**Client:** What surface does this minibinder cover on its target, a DUF6924 domain-containing protein from Actinomycetota?

Target: MTPLPKPGDLTSLVVRTDFTDDMAWNALKAAIEASDSDSATYVNDPAYARVTVQELVDIADSNTSTYLFLADATTMTEDQRPLLAVDLFGEASRTFRLPPRWYGEISANLCIANLDFADYADATDESGNFRGFGED

Starting binder: SRRRRQARRRRREAARMGFSEELIDLIQRLFEEKIEEFEAAGFDMNKAIPARIGVLVLRDVKRILKQ

A model of the two together, with the target as the first chain:
Amino acid sequence: MTPLPKPGDLTSLVVRTDFTDDMAWNALKAAIEASDSDSATYVNDPAYARVTVQELVDIADSNTSTYLFLADATTMTEDQRPLLAVDLFGEASRTFRLPPRWYGEISANLCIANLDFADYADATDESGNFRGFGED
Amino acid sequence: SRRRRQARRRRREAARMGFSEELIDLIQRLFEEKIEEFEAAGFDMNKAIPARIGVLVLRDVKRILKQ
Repeated sequence: MTPLPKPGDLTSLVVRTDFTDDMAWNALKAAIEASDSDSATYVNDPAYARVTVQELVDIADSNTSTYLFLADATTMTEDQRPLLAVDLFGEASRTFRLPPRWYGEISANLCIANLDFADYADATDESGNFRGFGED
Repeated sequence: SRRRRQARRRRREAARMGFSEELIDLIQRLFEEKIEEFEAAGFDMNKAIPARIGVLVLRDVKRILKQ
């Protein structure tokens, strides 16, 4: 499998794995940038089409990232465009969903190691989506 | 203490991500400043506020690095 690129300074990787709808991809990027510009290194490369979480975990020692975000088929087809956050280090293969409006906060805190992946993954609702910590 | 252990973990992870010592020191100083400001203002440091502080620190880092 092609090695993932290094994320830009102080950004996280957002990796596209579904290539059936370019308008959905562009809408996702717009939604992310509306809440927090310059926070993502977008990977729009068909080499990652249908890449699975397990495949990413299997190459984790060769990755420069300890987590990443996927824009998968669910992201592209659901109205809420939920990204899939993937842990590659602490609890490898653990995931949670997040709407794009939460991307900026989650990316910021993970990329500077202020909070752990588990802090967000433990705080998801019954649908597996992060909706905030609930106290602000 | 737990705060000191968390700070050491944060520094180790940042170094593994390839952050320079100068960047790591800048991030740490900004965190200390923001934490003091929020505590002095009486905010509850439970959950959402630490995450908000992280966002503010990163914004300040990005602003400083663009200068």

**Consultant:** It covers a largely nonpolar patch formed by target L10, A108, C111, I112 and A113, bordered by N109, N114, F133 and acidic residues such as E105 and D116. All three binder helices reach it. The structures and outcomes here are computed predictions, untested by experiment.

**Client:** Each step alters the parent sequence, meaning the best design so far. How does A48→I + A51→M fare?

**Consultant:** It ranks far lower and is dropped. In binder helix 3, A51 rests against target E105 and F133, its backbone hydrogen-bonded to N109. Methionine also reaches target W102, L115 and Y120, while binder I48 stays peripheral. Crowding at 51 is plausible, though the changes aren't separated.

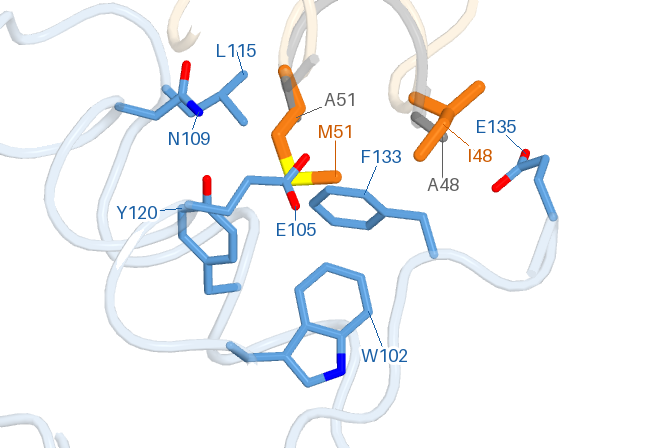
A48→I + A51→M near target E105, Y120 and F133, with old side chains gray, new ones orange and target residues blue. The close-ups each come from a single predicted structure, whose polar contacts are dashed; a bond that most other predictions lack is treated as absent in the text.

**Client:** What about N46→T + L58→Y?

**Consultant:** Predicted affinity rises, and both changes enter the parent sequence. On helix 3, tyrosine keeps leucine's contacts with target L10 and A108, adds I112 and hydrogen-bonds to the L10 backbone. Binder R59 and K62 gain salt bridges to target D36. Binder T46, in a loop, makes no lasting contact, so tyrosine is the likelier contributor.

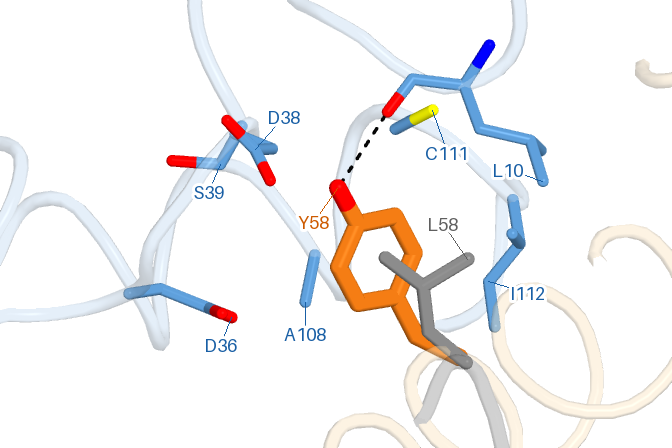
L58→Y with target L10, A108 and I112.

**Client:** And Y58→L + R59→V?

**Consultant:** This is predicted to bind more weakly, so binder Y58 and R59 stay. Leucine gives up target I112 and the hydrogen bond to L10, while valine cannot form the salt bridge to target D36. Either loss could matter.

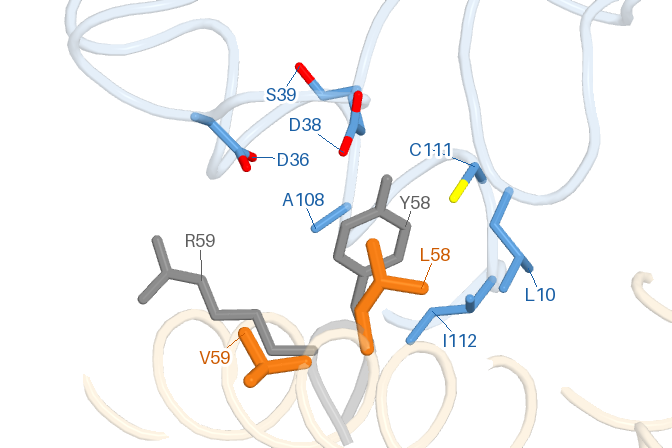
Y58→L + R59→V beside target L10, D36 and I112.

**Client:** What does G54→S + V61→F do?

**Consultant:** Predicted affinity falls sharply, and neither is kept. Both helix 3 positions originally just graze the target. Serine now hydrogen-bonds to target N109 and meets N114, and phenylalanine leans on target L10, but the binder shifts position. The added bulk may not fit the original arrangement.

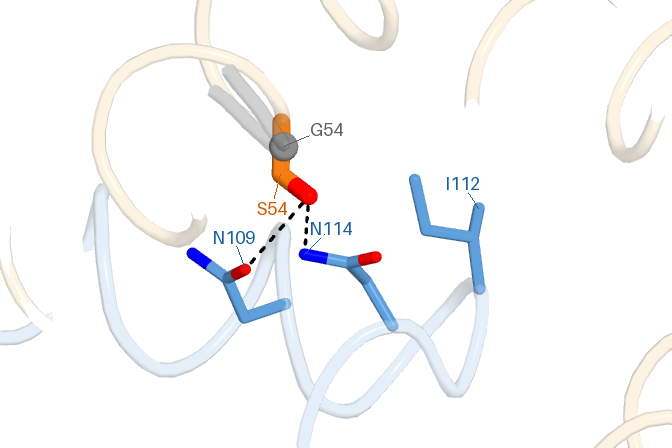
G54→S among target N109, I112 and N114.

**Client:** How about E13→F + F31→W?

**Consultant:** The pair ranks lower and is set aside. On helix 1, F13 adds target T66 to the existing A113 contact. On helix 2, tryptophan trades packing against target I112 and N114 for a hydrogen bond to N114, and binder M17 loses target C111. Lost nonpolar contact may outweigh the gains.

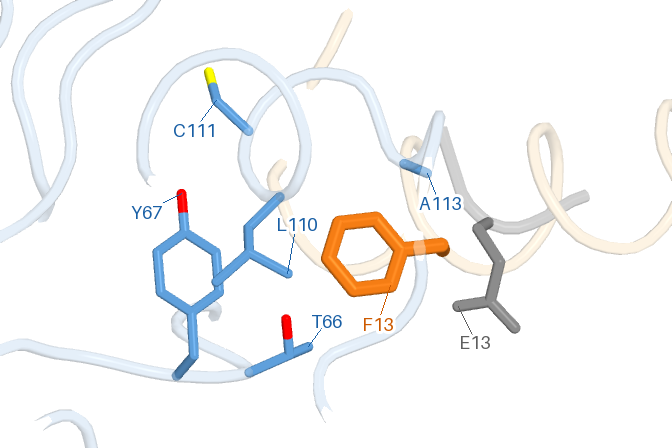
E13→F near target T66 and A113.

**Client:** What happens with K47→I + Y58→V?

**Consultant:** Predicted affinity is lower, so the parent sequence stands. Binder loop residue 47 exchanges its salt bridge to target D119 for packing against L115 and D119. Valine at 58 still meets target A108 and I112 but loses L10, hydrogen bond included, which again suggests that tyrosine's reach is useful.

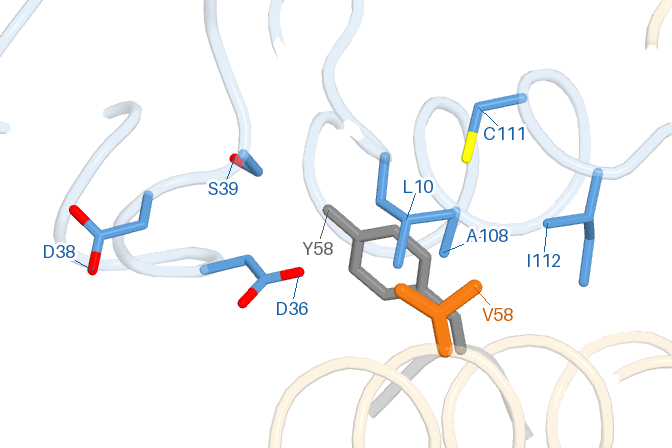
Y58→V with target L10, A108 and I112.

**Client:** And A14→G + V61→I?

**Consultant:** The step is predicted to be neutral and isn't adopted. On helix 1, glycine loses alanine's faint contact with target A113, while isoleucine, like valine, only brushes target L10. Neither original side chain appears to contribute much.

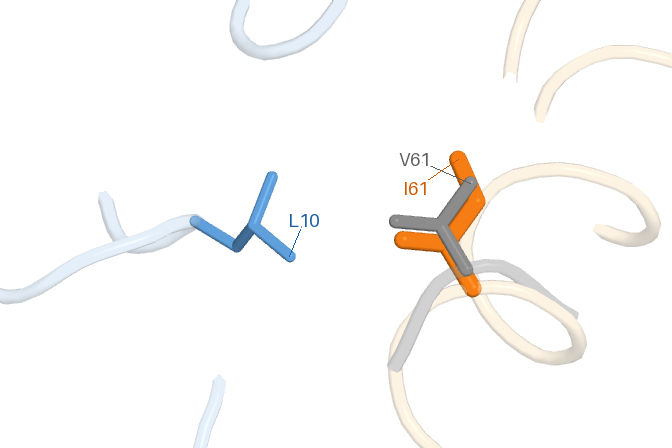
V61→I beside target L10.

**Client:** What comes of R9→N + A51→E?

**Consultant:** It is predicted to be strongly deleterious and is discarded. On helix 1, asparagine loses arginine's salt bridge to target D116 and hydrogen bond to the A113 backbone. Glutamate at 51 puts negative charge beside target E105. Lost attraction, repulsion and crowding could all contribute.

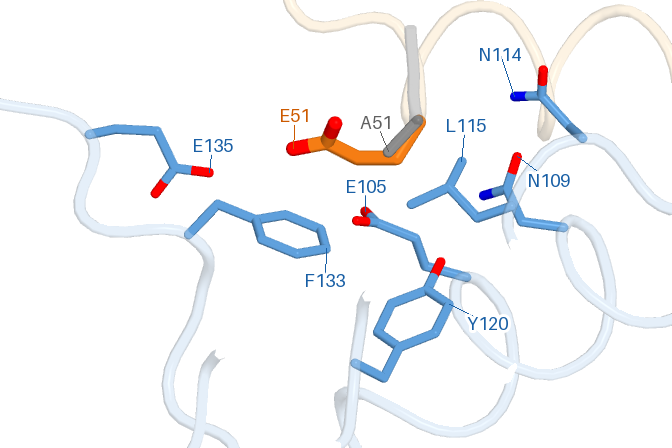
A51→E among target E105, L115 and F133.

**Client:** How does F31→A + L65→F compare?

**Consultant:** It ranks lower, leaving the parent sequence in place. Alanine cannot reach target I112 and N114 as the ring did, while binder residue 65, late in helix 3, skims target L10 either way. The missing ring at 31 is the likelier cause.

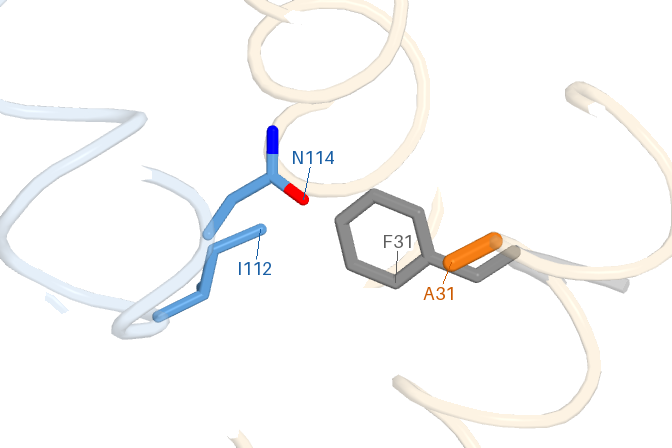
F31→A with target I112 and N114.

**Client:** What about A14→L + D44→K?

**Consultant:** This is predicted to bind more tightly and becomes the parent sequence. Where alanine hardly reached target A113, leucine lies against both I112 and A113, plausibly burying more nonpolar surface. Binder loop residue 44 goes from no stable contact to grazing target D136; its reversed charge may also suit that acidic edge.

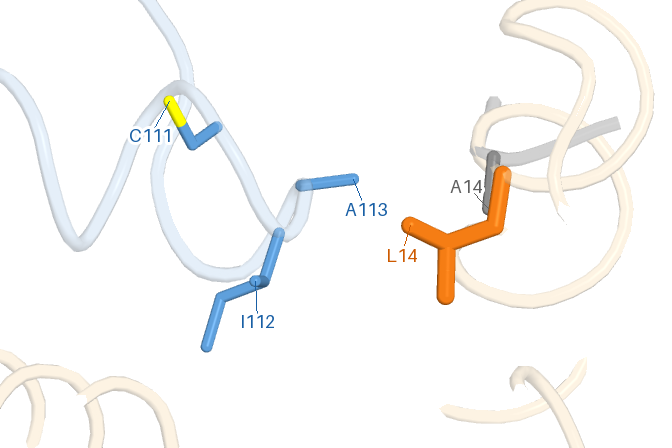
A14→L beside target C111, I112 and A113.

**Client:** And V55→Q + L65→M?

**Consultant:** Predicted affinity is about the same, so neither carries forward. On helix 3, glutamine keeps valine's contact with target E105, adds A108 and hydrogen-bonds to D36. Methionine stays marginal near target L10. The new bond may merely replace bonds to water.

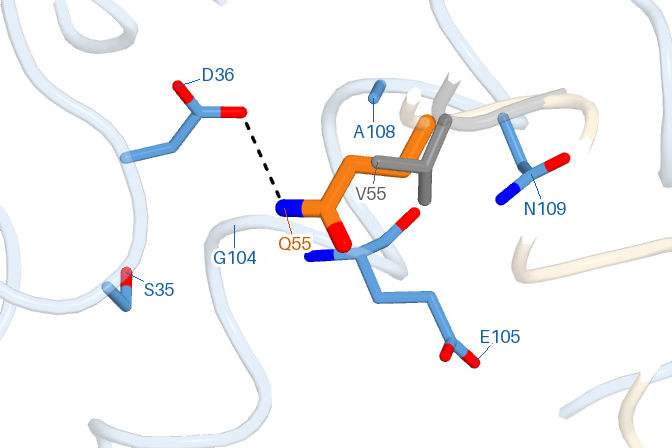
V55→Q near target D36, E105 and A108.

**Client:** What does E13→K + K44→R give?

**Consultant:** It ranks about level with the parent sequence, which stays. Binder residue 13 gains a salt bridge to target D116 and fuller contact with A113, while residue 44 loses its slight touch on target D136. The added bridge brings no evident net benefit.

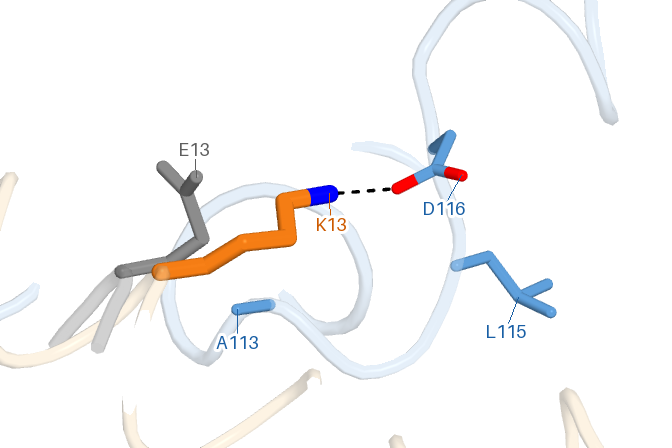
E13→K with target A113 and D116.

**Client:** How about K47→R + A48→Q?

**Consultant:** The pair is predicted to be neutral and is left out. Lysine lay against target E135 and D136; now arginine forms a salt bridge to D136 and glutamine meets E135. These target residues are at the chain's end, where flexibility may limit their value.

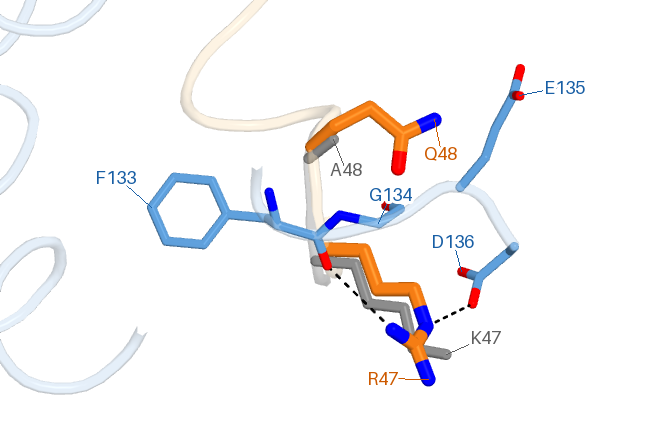
K47→R + A48→Q beside target E135 and D136.

**Client:** And F19→M + L65→V?

**Consultant:** Predicted affinity hardly moves, and the parent sequence remains. In the binder's first loop, phenylalanine's packing against target L10 gives way to glancing contacts with L10 and C111. Binder residue 65 stays peripheral. The ring at 19 seems dispensable here.

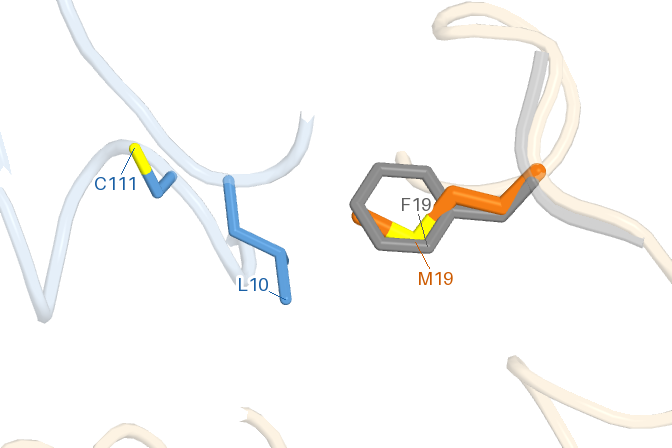
F19→M near target L10 and C111.

**Client:** What happens with T46→Y + V55→L?

**Consultant:** It ranks about the same and isn't retained. Tyrosine loses the hydrogen bond that threonine makes to target D136 in the current parent sequence, while leucine meets target E105 as valine did. Both positions appear tolerant.

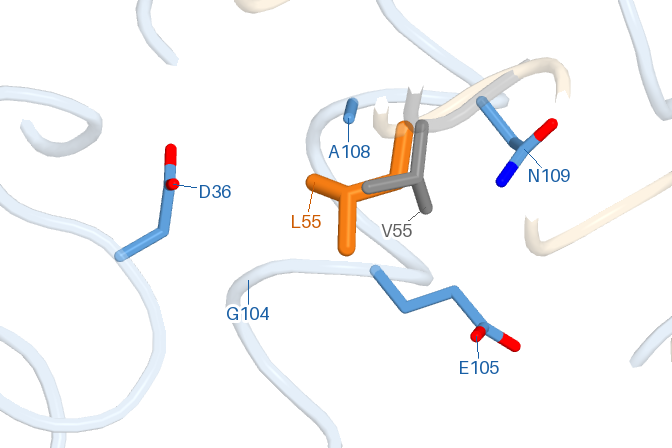
V55→L with target D36, E105 and A108.

**Client:** What about K47→A + A48→G?

**Consultant:** Predicted affinity is essentially unchanged, so the parent sequence holds. Trimming lysine leaves only faint contact with target F133, E135 and D136, and binder residue 48 still grazes target F133. This edge probably contributes little.

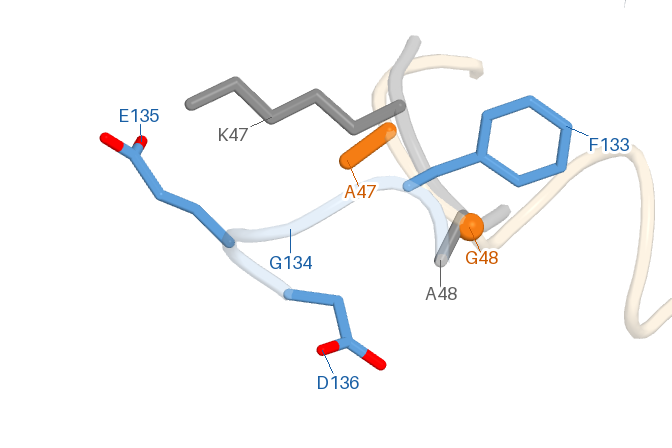
K47→A + A48→G near target F133, E135 and D136.

**Client:** And K47→I + R52→K?

**Consultant:** This is predicted to be neutral and isn't taken up. Isoleucine moves from target E135 and D136 to L115, D119 and F133. On helix 3, residue 52, previously without a stable partner, forms salt bridges to target E105 and D136. The contacts don't explain why nothing is gained.

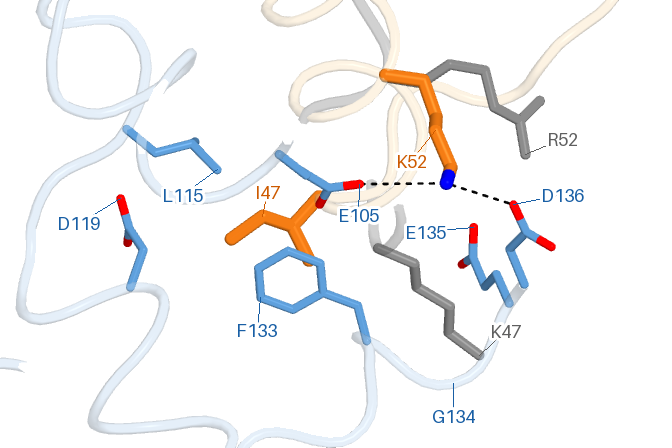
K47→I + R52→K among target E105, L115, F133 and D136.

**Client:** Which design is best overall?

**Consultant:** The one carrying A14→L + D44→K + N46→T + L58→Y, which ranks far higher than the start and has a confidently predicted interface.

Its sequence: SRRRRQARRRRRELARMGFSEELIDLIQRLFEEKIEEFEAAGFKMTKAIPARIGVLVYRDVKRILKQ

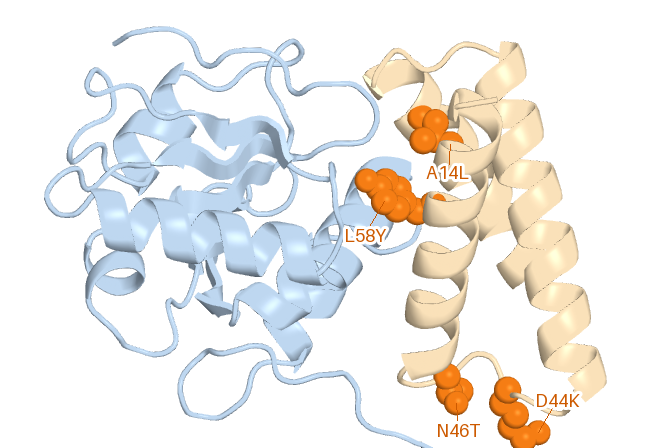
The whole final complex, with the target pale blue, the binder pale orange and side chains that differ from the start as orange spheres.

**Client:** So what does this target want from a binder?

**Consultant:** The predictions favor nonpolar coverage of target I112 and its neighbors from all three binder helices: leucine at 14, phenylalanine at 31 and tyrosine at 58, which also hydrogen-bonds to the target L10 backbone. They favor keeping binder R9 opposite target D116, and small residues at binder 51 and 54, beside the backbone hydrogen bonds that positions 50 and 51 make to target N114 and N109. Because changes come in pairs, these individual assignments are inferences.

They disfavor bulk or negative charge at binder 51, enlarging 54 and 61 together, shortening 58, and alanine or tryptophan at 31. Binder positions 19, 46, 47, 55 and 65 look tolerant, and extra polar contacts along the target's acidic rim generally leave predicted affinity where it is.